# A Greasy Groove with Polar Edges: Designing a Binder for an Oxidoreductase Subunit

## The chemical problem

The target was the NAD(P)H-dependent oxidoreductase subunit E from a Dehalococcoidia bacterium, possibly one domain of it. The site mixed two chemistries. Leu29, Ile30, Leu34, Ile65 and Phe68 formed an apolar surface that water covers poorly, while Asn27, Gln31, Gln61, Gln64 and Tyr69 brought polar groups that lose hydrogen bonds to water when buried. A binder had to cover the first without stranding the second.

Target sequence: MERVEMMTTVAVDKADEIVDKYEGKSNALIQILLEIQHEDRWLSKEVLTRVGERLATPLSQIYQIATFYKAFSLAPRGQHMVTACMGR

The starting minibinder addressed this surface with helices 1 and 3.

Starting design: PSAAELEGRAPRYLAEALRLAKEDKRKARRSLRRARRTARRLAEELGEYREARKLMTIHKYIRQYVNNQ

This is the structural model for those sequences.
């Protein structure tokens, strides 16, 4: 529980820094997501929730963008989720 | 064209616009216009209003990204 909260806090803090860079403007949503993807190599639910809160953008719209573009990863291992799952 | 054909085309136009956003704004904007036209046809000609709305939400954010590059 404490480890999960610490990892979540670090990821959210970094996302907040990127959002601050773009002044919390929703018109920068794709740029923000691309920079977060570049830093964390994936887009977690906690981070996407925080971005939606900061940009006043419905989470459903955030996921529409994140699932649309194949360069985004919604799993912790980059673009290929299947190989990692097989290797556990 | 069928709804399935138009539903396949619009995401490809949107992805193309995103890919070209930094390298060729003119081409990116042209792809955005094609995606919008396709979404409009889905709604007006085929009654696929929910799919068209989803596509136009994505279109909005991609257009903003292209304009900011």
């Amino acid at each position: 529980m404490e480890r999960v909260e610490m990892m979540t806090t670090v990821a959210v803090d970094k996302a907040d820094e990127i959002v601050d860079k773009y002044e919390g403007k929703s018109n920068a949503l794709i740029q923000i997501l691309l920079e977060i993807q570049h830093e964390d190599r994936w887009l977690s639910k906690e981070v996407l929730t925080r971005v939606g809160e900061r940009l006043a953008t419905p989470l459903s719209q955030i996921y529409q963008i994140a699932t649309f573009y194949k360069a985004f990863s919604l799993a912790p291992r980059g673009q290929h989720m299947v190989t990692a799952c097989m290797g556990r | 064209p069928s709804a399935a054909e138009l539903e396949g085309r619009a995401p490809r136009y949107l992805a193309e616009a995103l890919r070209l956003a930094k390298e060729d704004k003119r081409k990116a904007r042209r792809s955005l216009r094609r995606a919008r036209r396709t979404a409009r046809r889905l709604a007006e000609e085929l009654g696929e209003y929910r799919e068209a709305r989803k596509l136009m939400t994505i279109h909005k954010y991609i257009r903003q990204y292209v304009n900011n590059q």

All structures and outcomes here were computed; none of the binding has been tested in the laboratory. Each variant was compared with the incumbent, the best design so far.

## Helix 3 and the apolar groove

The first variant carried tyrosine 61 to glutamate and tyrosine 65 to asparagine. Binder Tyr61 had covered the target's Leu29, Ile30, Gln61 and Ile65 and hydrogen-bonded to Gln61; Tyr65 had lain against Ile30, Gln31 and Leu34. Predicted binding was far weaker, and the incumbent stayed. The model gave no pose firm enough to read new contacts from. Replacing two aromatic rings with smaller polar groups, one of them charged, probably left the apolar surface poorly covered.

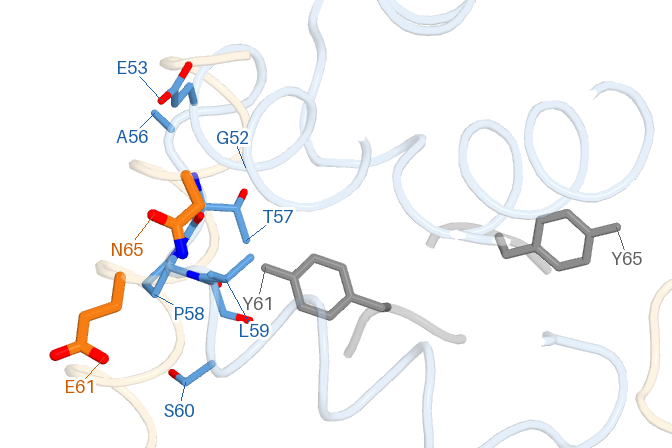
Tyrosine 61 to glutamate and tyrosine 65 to asparagine, with the variant laid onto the earlier design's pose; old side chains are gray, new ones orange, and target residues, including Thr57 and Ser60, blue. Throughout, dashed lines are the polar contacts of just the one model drawn; a bond that most other predictions lack is treated as absent in the text.

The next variant combined leucine 14 to glutamine, on helix 1, with isoleucine 58 to valine, on helix 3. Leu14 had rested on the target's Phe68, and Ile58 on Ile65 and Phe68. The modelled interface deteriorated badly, so the incumbent was kept. Again no reliable pose emerged. Glutamine's polarity may have suited Phe68 poorly, but the pair was not separated.

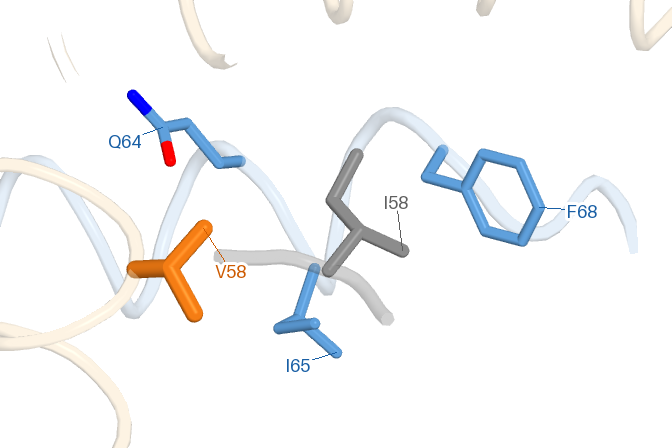
Isoleucine 58 to valine, with the variant laid onto the earlier design's pose, near target residues Gln64, Ile65 and Phe68.

Proline 11 to lysine was then paired with tyrosine 61 to asparagine. Pro11, on helix 1, had only grazed the target's Phe68, whereas Tyr61 held its broad contacts and hydrogen bond. A large predicted loss followed, and neither mutation was carried forward. Lys11 now lay against Phe68, but Asn61 reached only Ile30 and Ile65 and made no hydrogen bond. The small amide probably could not replace the tyrosine's reach.

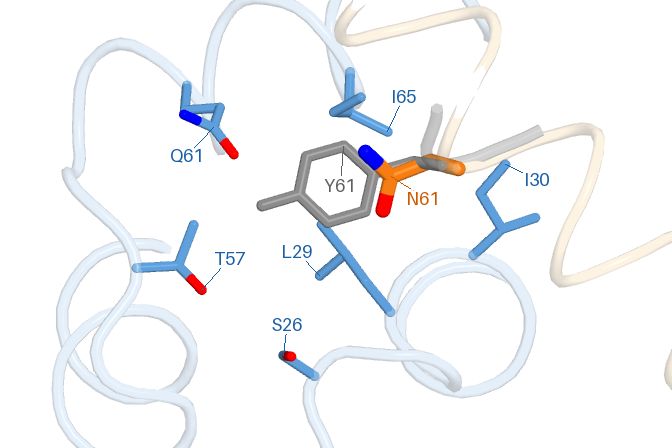
Tyrosine 61 to asparagine, beside target residues Leu29, Ile30, Gln61 and Ile65.

Another variant joined leucine 18 to aspartate, on helix 1, with isoleucine 58 to valine. Leu18 had sat against the target's Tyr69, and Ile58 against Ile65 and Phe68. Predicted binding was again much weaker, leaving the incumbent in place. Yet Asp18 hydrogen-bonded to Tyr69 while touching it, and Val58 kept both of its neighbors. The contacts therefore did not explain the loss; the cost of burying a charge is one possibility.

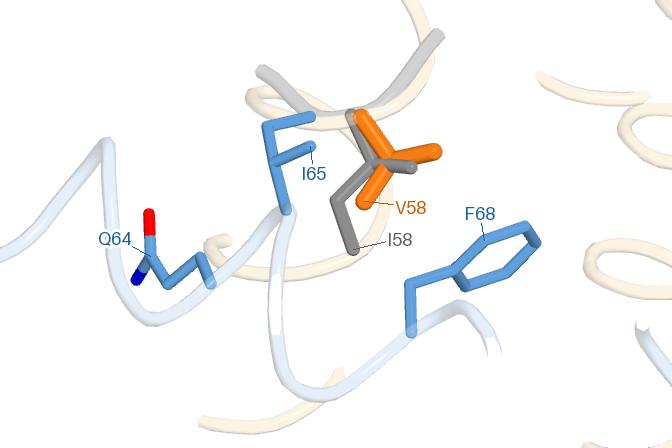
Isoleucine 58 to valine, beside target residues Gln64, Ile65 and Phe68.

## The Phe68 edge and the chain end

Next came alanine 15 to valine, on helix 1, and glutamine 69 to aspartate, in the terminal loop. Ala15 had made slight contact with the target's Phe68, and Gln69 with Gln31. The pair was predicted to be very harmful and was dropped. Without a dependable pose, there were no new contacts to account for the result.

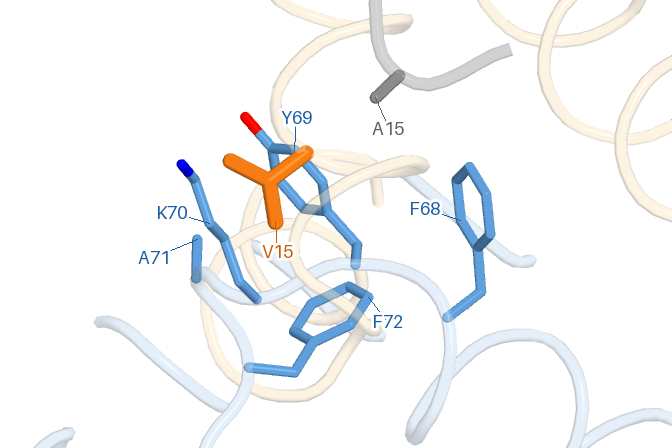
Alanine 15 to valine, with the variant laid onto the earlier design's pose, near target residues Phe68, Tyr69 and Phe72.

Proline 11 to serine was tried with asparagine 68 to aspartate, near the end of helix 3. Pro11 had brushed the target's Phe68, and Asn68 had brushed Asn27. The modelled interface became far worse, so the incumbent remained. Both new residues kept the same slight contacts, which left the result unexplained.

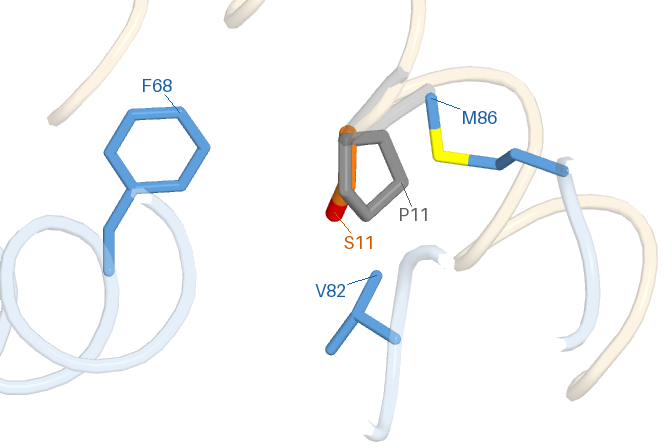
Proline 11 to serine, with the old binder laid onto the new pose, near target residues Phe68, Val82 and Met86.

Tyrosine 61 to phenylalanine came with glutamine 64 to isoleucine. Tyr61 had its four neighbors and its hydrogen bond to the target's Gln61; binder Gln64 had rested on Asn27. Predicted binding was sharply reduced, and the incumbent stood. Phe61 kept all four neighbors but not the hydrogen bond, Ile64 still met Asn27, and binder Thr57 gained a hydrogen bond to the target's Gln64. Losing the tyrosine's hydroxyl may have mattered, though Ile64 could share the blame.

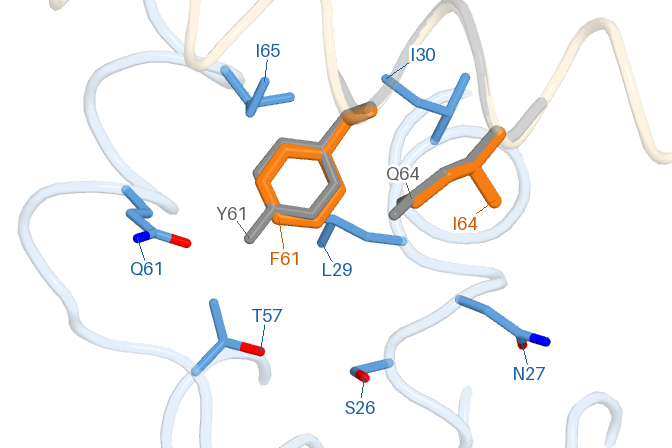
Tyrosine 61 to phenylalanine and glutamine 64 to isoleucine, with the old binder laid onto the new pose, near target residues Asn27, Ile30, Gln61 and Ile65.

Proline 11 to lysine returned, this time with alanine 15 to threonine. Both old residues had touched the target's Phe68 only lightly. Predicted binding was stronger, and this variant became the incumbent. Lys11 settled against Phe68, Thr15 stayed at its margin, and binder Ile62 lost its contact with that ring. Lysine's longer chain plausibly covered more of Phe68, but the two mutations were not tested apart.

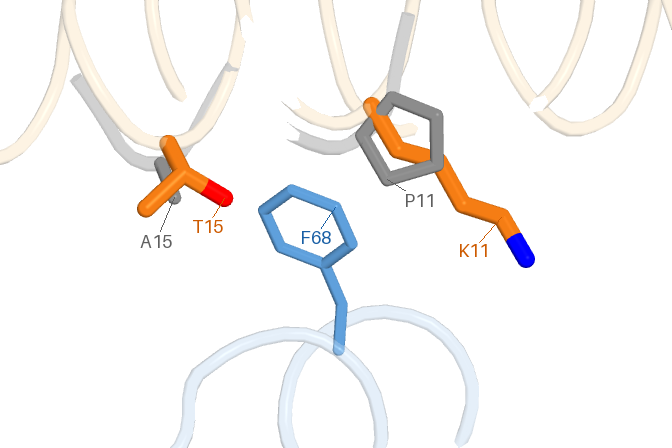
Proline 11 to lysine and alanine 15 to threonine, beside target residue Phe68.

## Around Tyr69 and Ile30

Leucine 18 to valine was combined with glutamine 69 to methionine. In the new incumbent, Leu18 covered the target's Ile30 and Tyr69, while Gln69 just reached Gln31. A large predicted loss meant neither change was retained. Val18 left both of its old neighbors for the target's Leu74, and Met69 still only skimmed Gln31. Valine's shorter side chain may have covered the original surface less well.

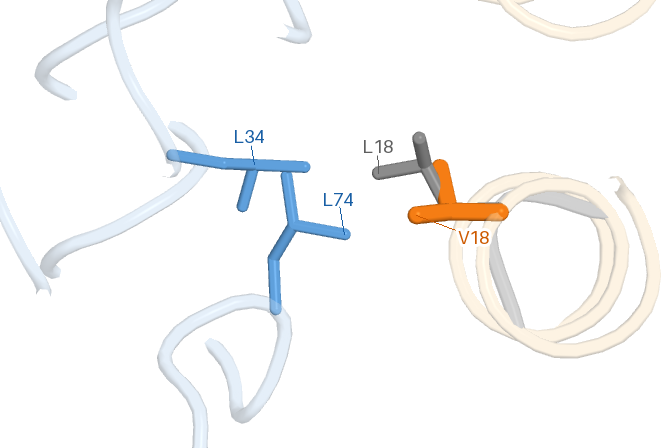
Leucine 18 to valine, with the old binder laid onto the new pose, near target residues Leu34 and Leu74.

Leucine 14 to glutamate and threonine 15 to tryptophan followed. Leu14 had rested on the target's Phe68, which Thr15 merely approached. The modelled interface deteriorated severely, and the incumbent held. Glu14 still lay against Phe68, Trp15 moved onto Phe72, and binder Lys54 newly met the target's Gln64. Setting a charged group against an aromatic ring was probably unfavorable, although the bulky tryptophan was not ruled out as the cause.

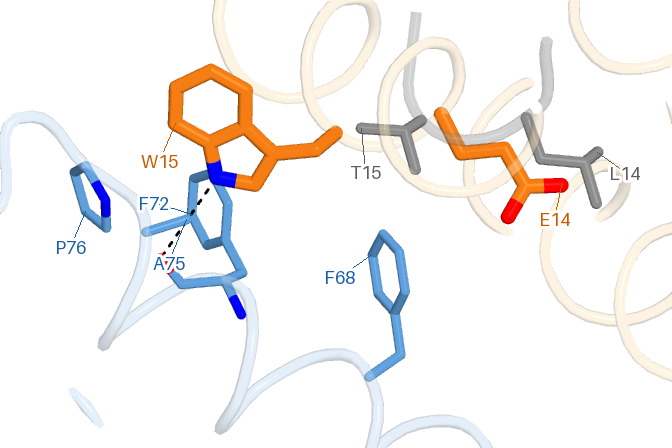
Threonine 15 to tryptophan and leucine 14 to glutamate, near target residues Phe68, Phe72 and Ala75.

The next variant held leucine 18 to threonine and isoleucine 62 to valine, the latter on helix 3. Leu18 had covered the target's Ile30 and Tyr69, and Ile62 had covered Ile30. The pair was predicted to be helpful and was carried forward as the new incumbent. Thr18 gave up Ile30 but hydrogen-bonded to Tyr69 while still touching it; Val62 kept Ile30. A small, neutral, polar side chain plausibly suited Tyr69, although the credit remained shared.

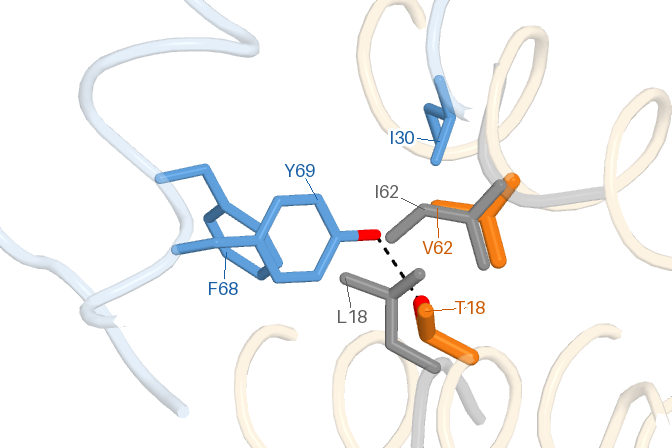
Leucine 18 to threonine and isoleucine 62 to valine, beside target residues Ile30, Phe68 and Tyr69.

Tyrosine 61 to glutamine was paired with asparagine 68 to aspartate. Tyr61 still held its four neighbors and its hydrogen bond to the target's Gln61, and Asn68 now hydrogen-bonded to the backbone of Asn27. Predicted binding was much weaker, so the incumbent did not change. Gln61 of the binder hydrogen-bonded to the backbone of Ser26 and kept Leu29, Ile30 and Ile65, but lost the target's Gln61. Asp68 only grazed Asn27. The new hydrogen bond evidently did not offset the combined changes, perhaps because the aromatic ring was gone.

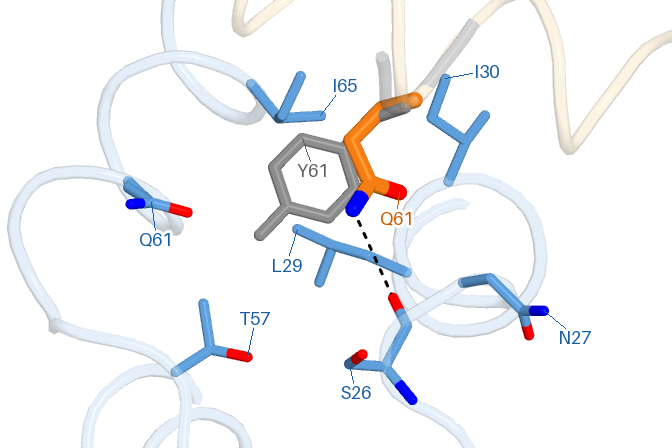
Tyrosine 61 to glutamine, near target residues Ser26, Leu29, Ile30 and Gln61.

Threonine 18 to leucine, a reversal, came with glutamine 64 to glutamate. Thr18 had touched and hydrogen-bonded to the target's Tyr69; binder Gln64 had rested on Asn27. The result was a plain predicted loss, and the incumbent was retained. Leu18 covered Ile30, Phe68 and Tyr69, and Glu64 kept Asn27. However, Tyr61 lost contact with the target's Gln61, and Asn68 lost its hydrogen bond. Extra apolar contact at position 18 evidently did not compensate for the other changes.

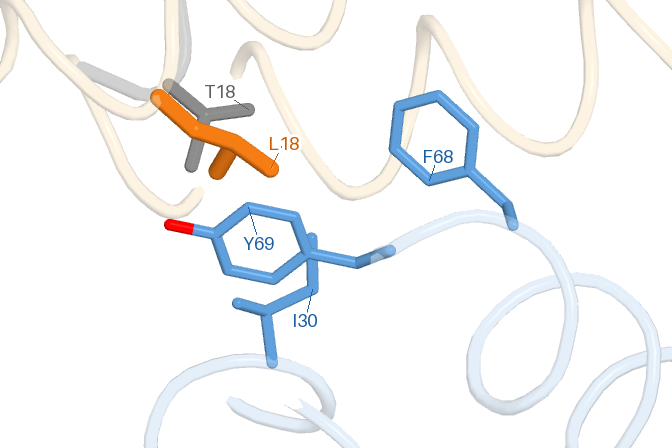
Threonine 18 to leucine, beside target residues Ile30, Phe68 and Tyr69.

## The margins of helices 1 and 3

Glutamate 7 to glutamine and threonine 15 to alanine both lay on helix 1. Glu7 had no steady contact with the target, and Thr15 only skirted Phe68. Predicted binding was unchanged, and the incumbent was kept. Gln7 remained clear of the target, while Ala15 lightly touched Phe68 and Gly87. With so little contact at either position, a neutral result was unsurprising.

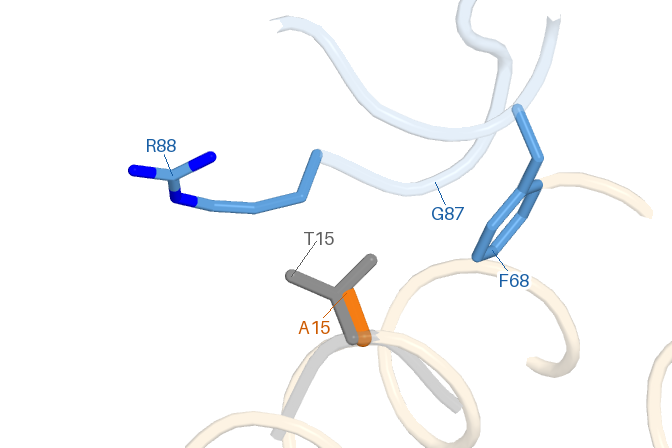
Threonine 15 to alanine, near target residues Phe68, Gly87 and Arg88.

On helix 3, lysine 60 to leucine was joined to glutamine 64 to tyrosine. Lys60 had grazed the target's Gln61, and binder Gln64 had rested on Asn27. The pair was predicted to be strongly harmful and went no further. Leu60 lost steady contact, while Tyr64 covered Asn27 and Ala28. The backbone of binder Lys54 hydrogen-bonded to the target's Gln64, which Ile58 also met, and Tyr61 reached Asn27. Asn68 lost its hydrogen bond. Tyrosine's bulk may have disturbed the neighboring contacts.

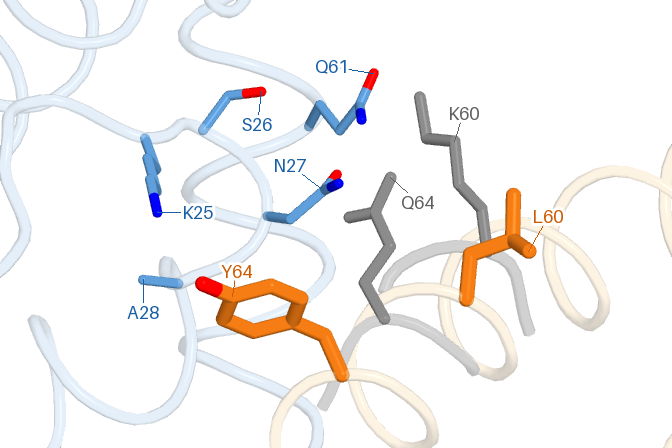
Glutamine 64 to tyrosine and lysine 60 to leucine, near target residues Asn27, Ala28 and Gln61.

Threonine 15 to arginine was tested with valine 62 to isoleucine, a reversal. Thr15 had skirted the target's Phe68, and Val62 had covered Ile30. The pair was predicted to be harmless but brought no gain, so the incumbent stood. Arg15 lay against Phe68, and Ile62 kept Ile30. Valine and isoleucine are both apolar, which may be why position 62 accepted either.

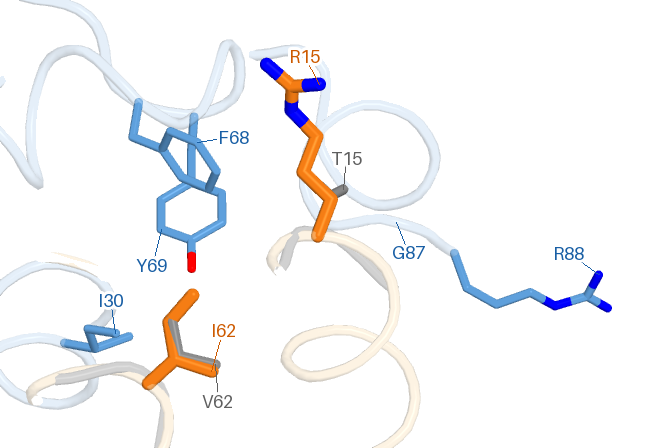
Threonine 15 to arginine and valine 62 to isoleucine, near target residues Ile30, Phe68 and Gly87.

## What this target wants from a binder

The overall best design was the incumbent carrying Lys11, Thr15, Thr18 and Val62. Its predicted binding was far stronger than that of the starting design.

Final design: PSAAELEGRAKRYLTEATRLAKEDKRKARRSLRRARRTARRLAEELGEYREARKLMTIHKYVRQYVNNQ

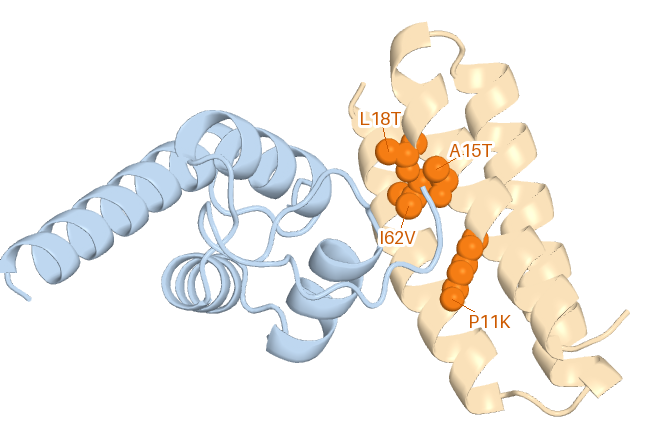
The whole final complex, with the target pale blue, the binder pale orange, and the side chains that differ from the start shown as orange spheres.

The predictions favored an aromatic, hydrogen-bonding anchor at the center of helix 3. Tyr61 covered the target's Leu29, Ile30 and Ile65 and bonded to Gln61. Glutamate, asparagine, phenylalanine and glutamine there all came in much weaker variants, though always with a partner mutation. Tyr65 deserves caution too, but it was changed only once, together with Tyr61.

Around Phe68 and Ile30, apolar side chains looked suitable. Leu14 is best kept, since both polar replacements fell in failed pairs. Position 62 appeared to accept isoleucine or valine; valine at 58 remains unresolved. Lys11 is a reasonable choice over Phe68, while position 15 seemed tolerant of threonine, alanine and arginine, with valine and tryptophan in doubt.

Near Tyr69, threonine 18 was the favored choice: small, polar and uncharged. Aspartate also hydrogen-bonded there, yet its variant fared badly, so a hydrogen bond alone is no guarantee. Toward Asn27, the predictions favor keeping Gln64 and Asn68; isoleucine, glutamate and tyrosine at 64, and aspartate at 68, appeared only in losing pairs. Gln69 is also safer left alone, though its slight contacts do not explain why.

The broad lesson is to cover the apolar groove, answer its polar edges with neutral hydrogen-bonding groups, and avoid placing acids there. Because mutations came in pairs, single changes would be the best way to test each of these preferences.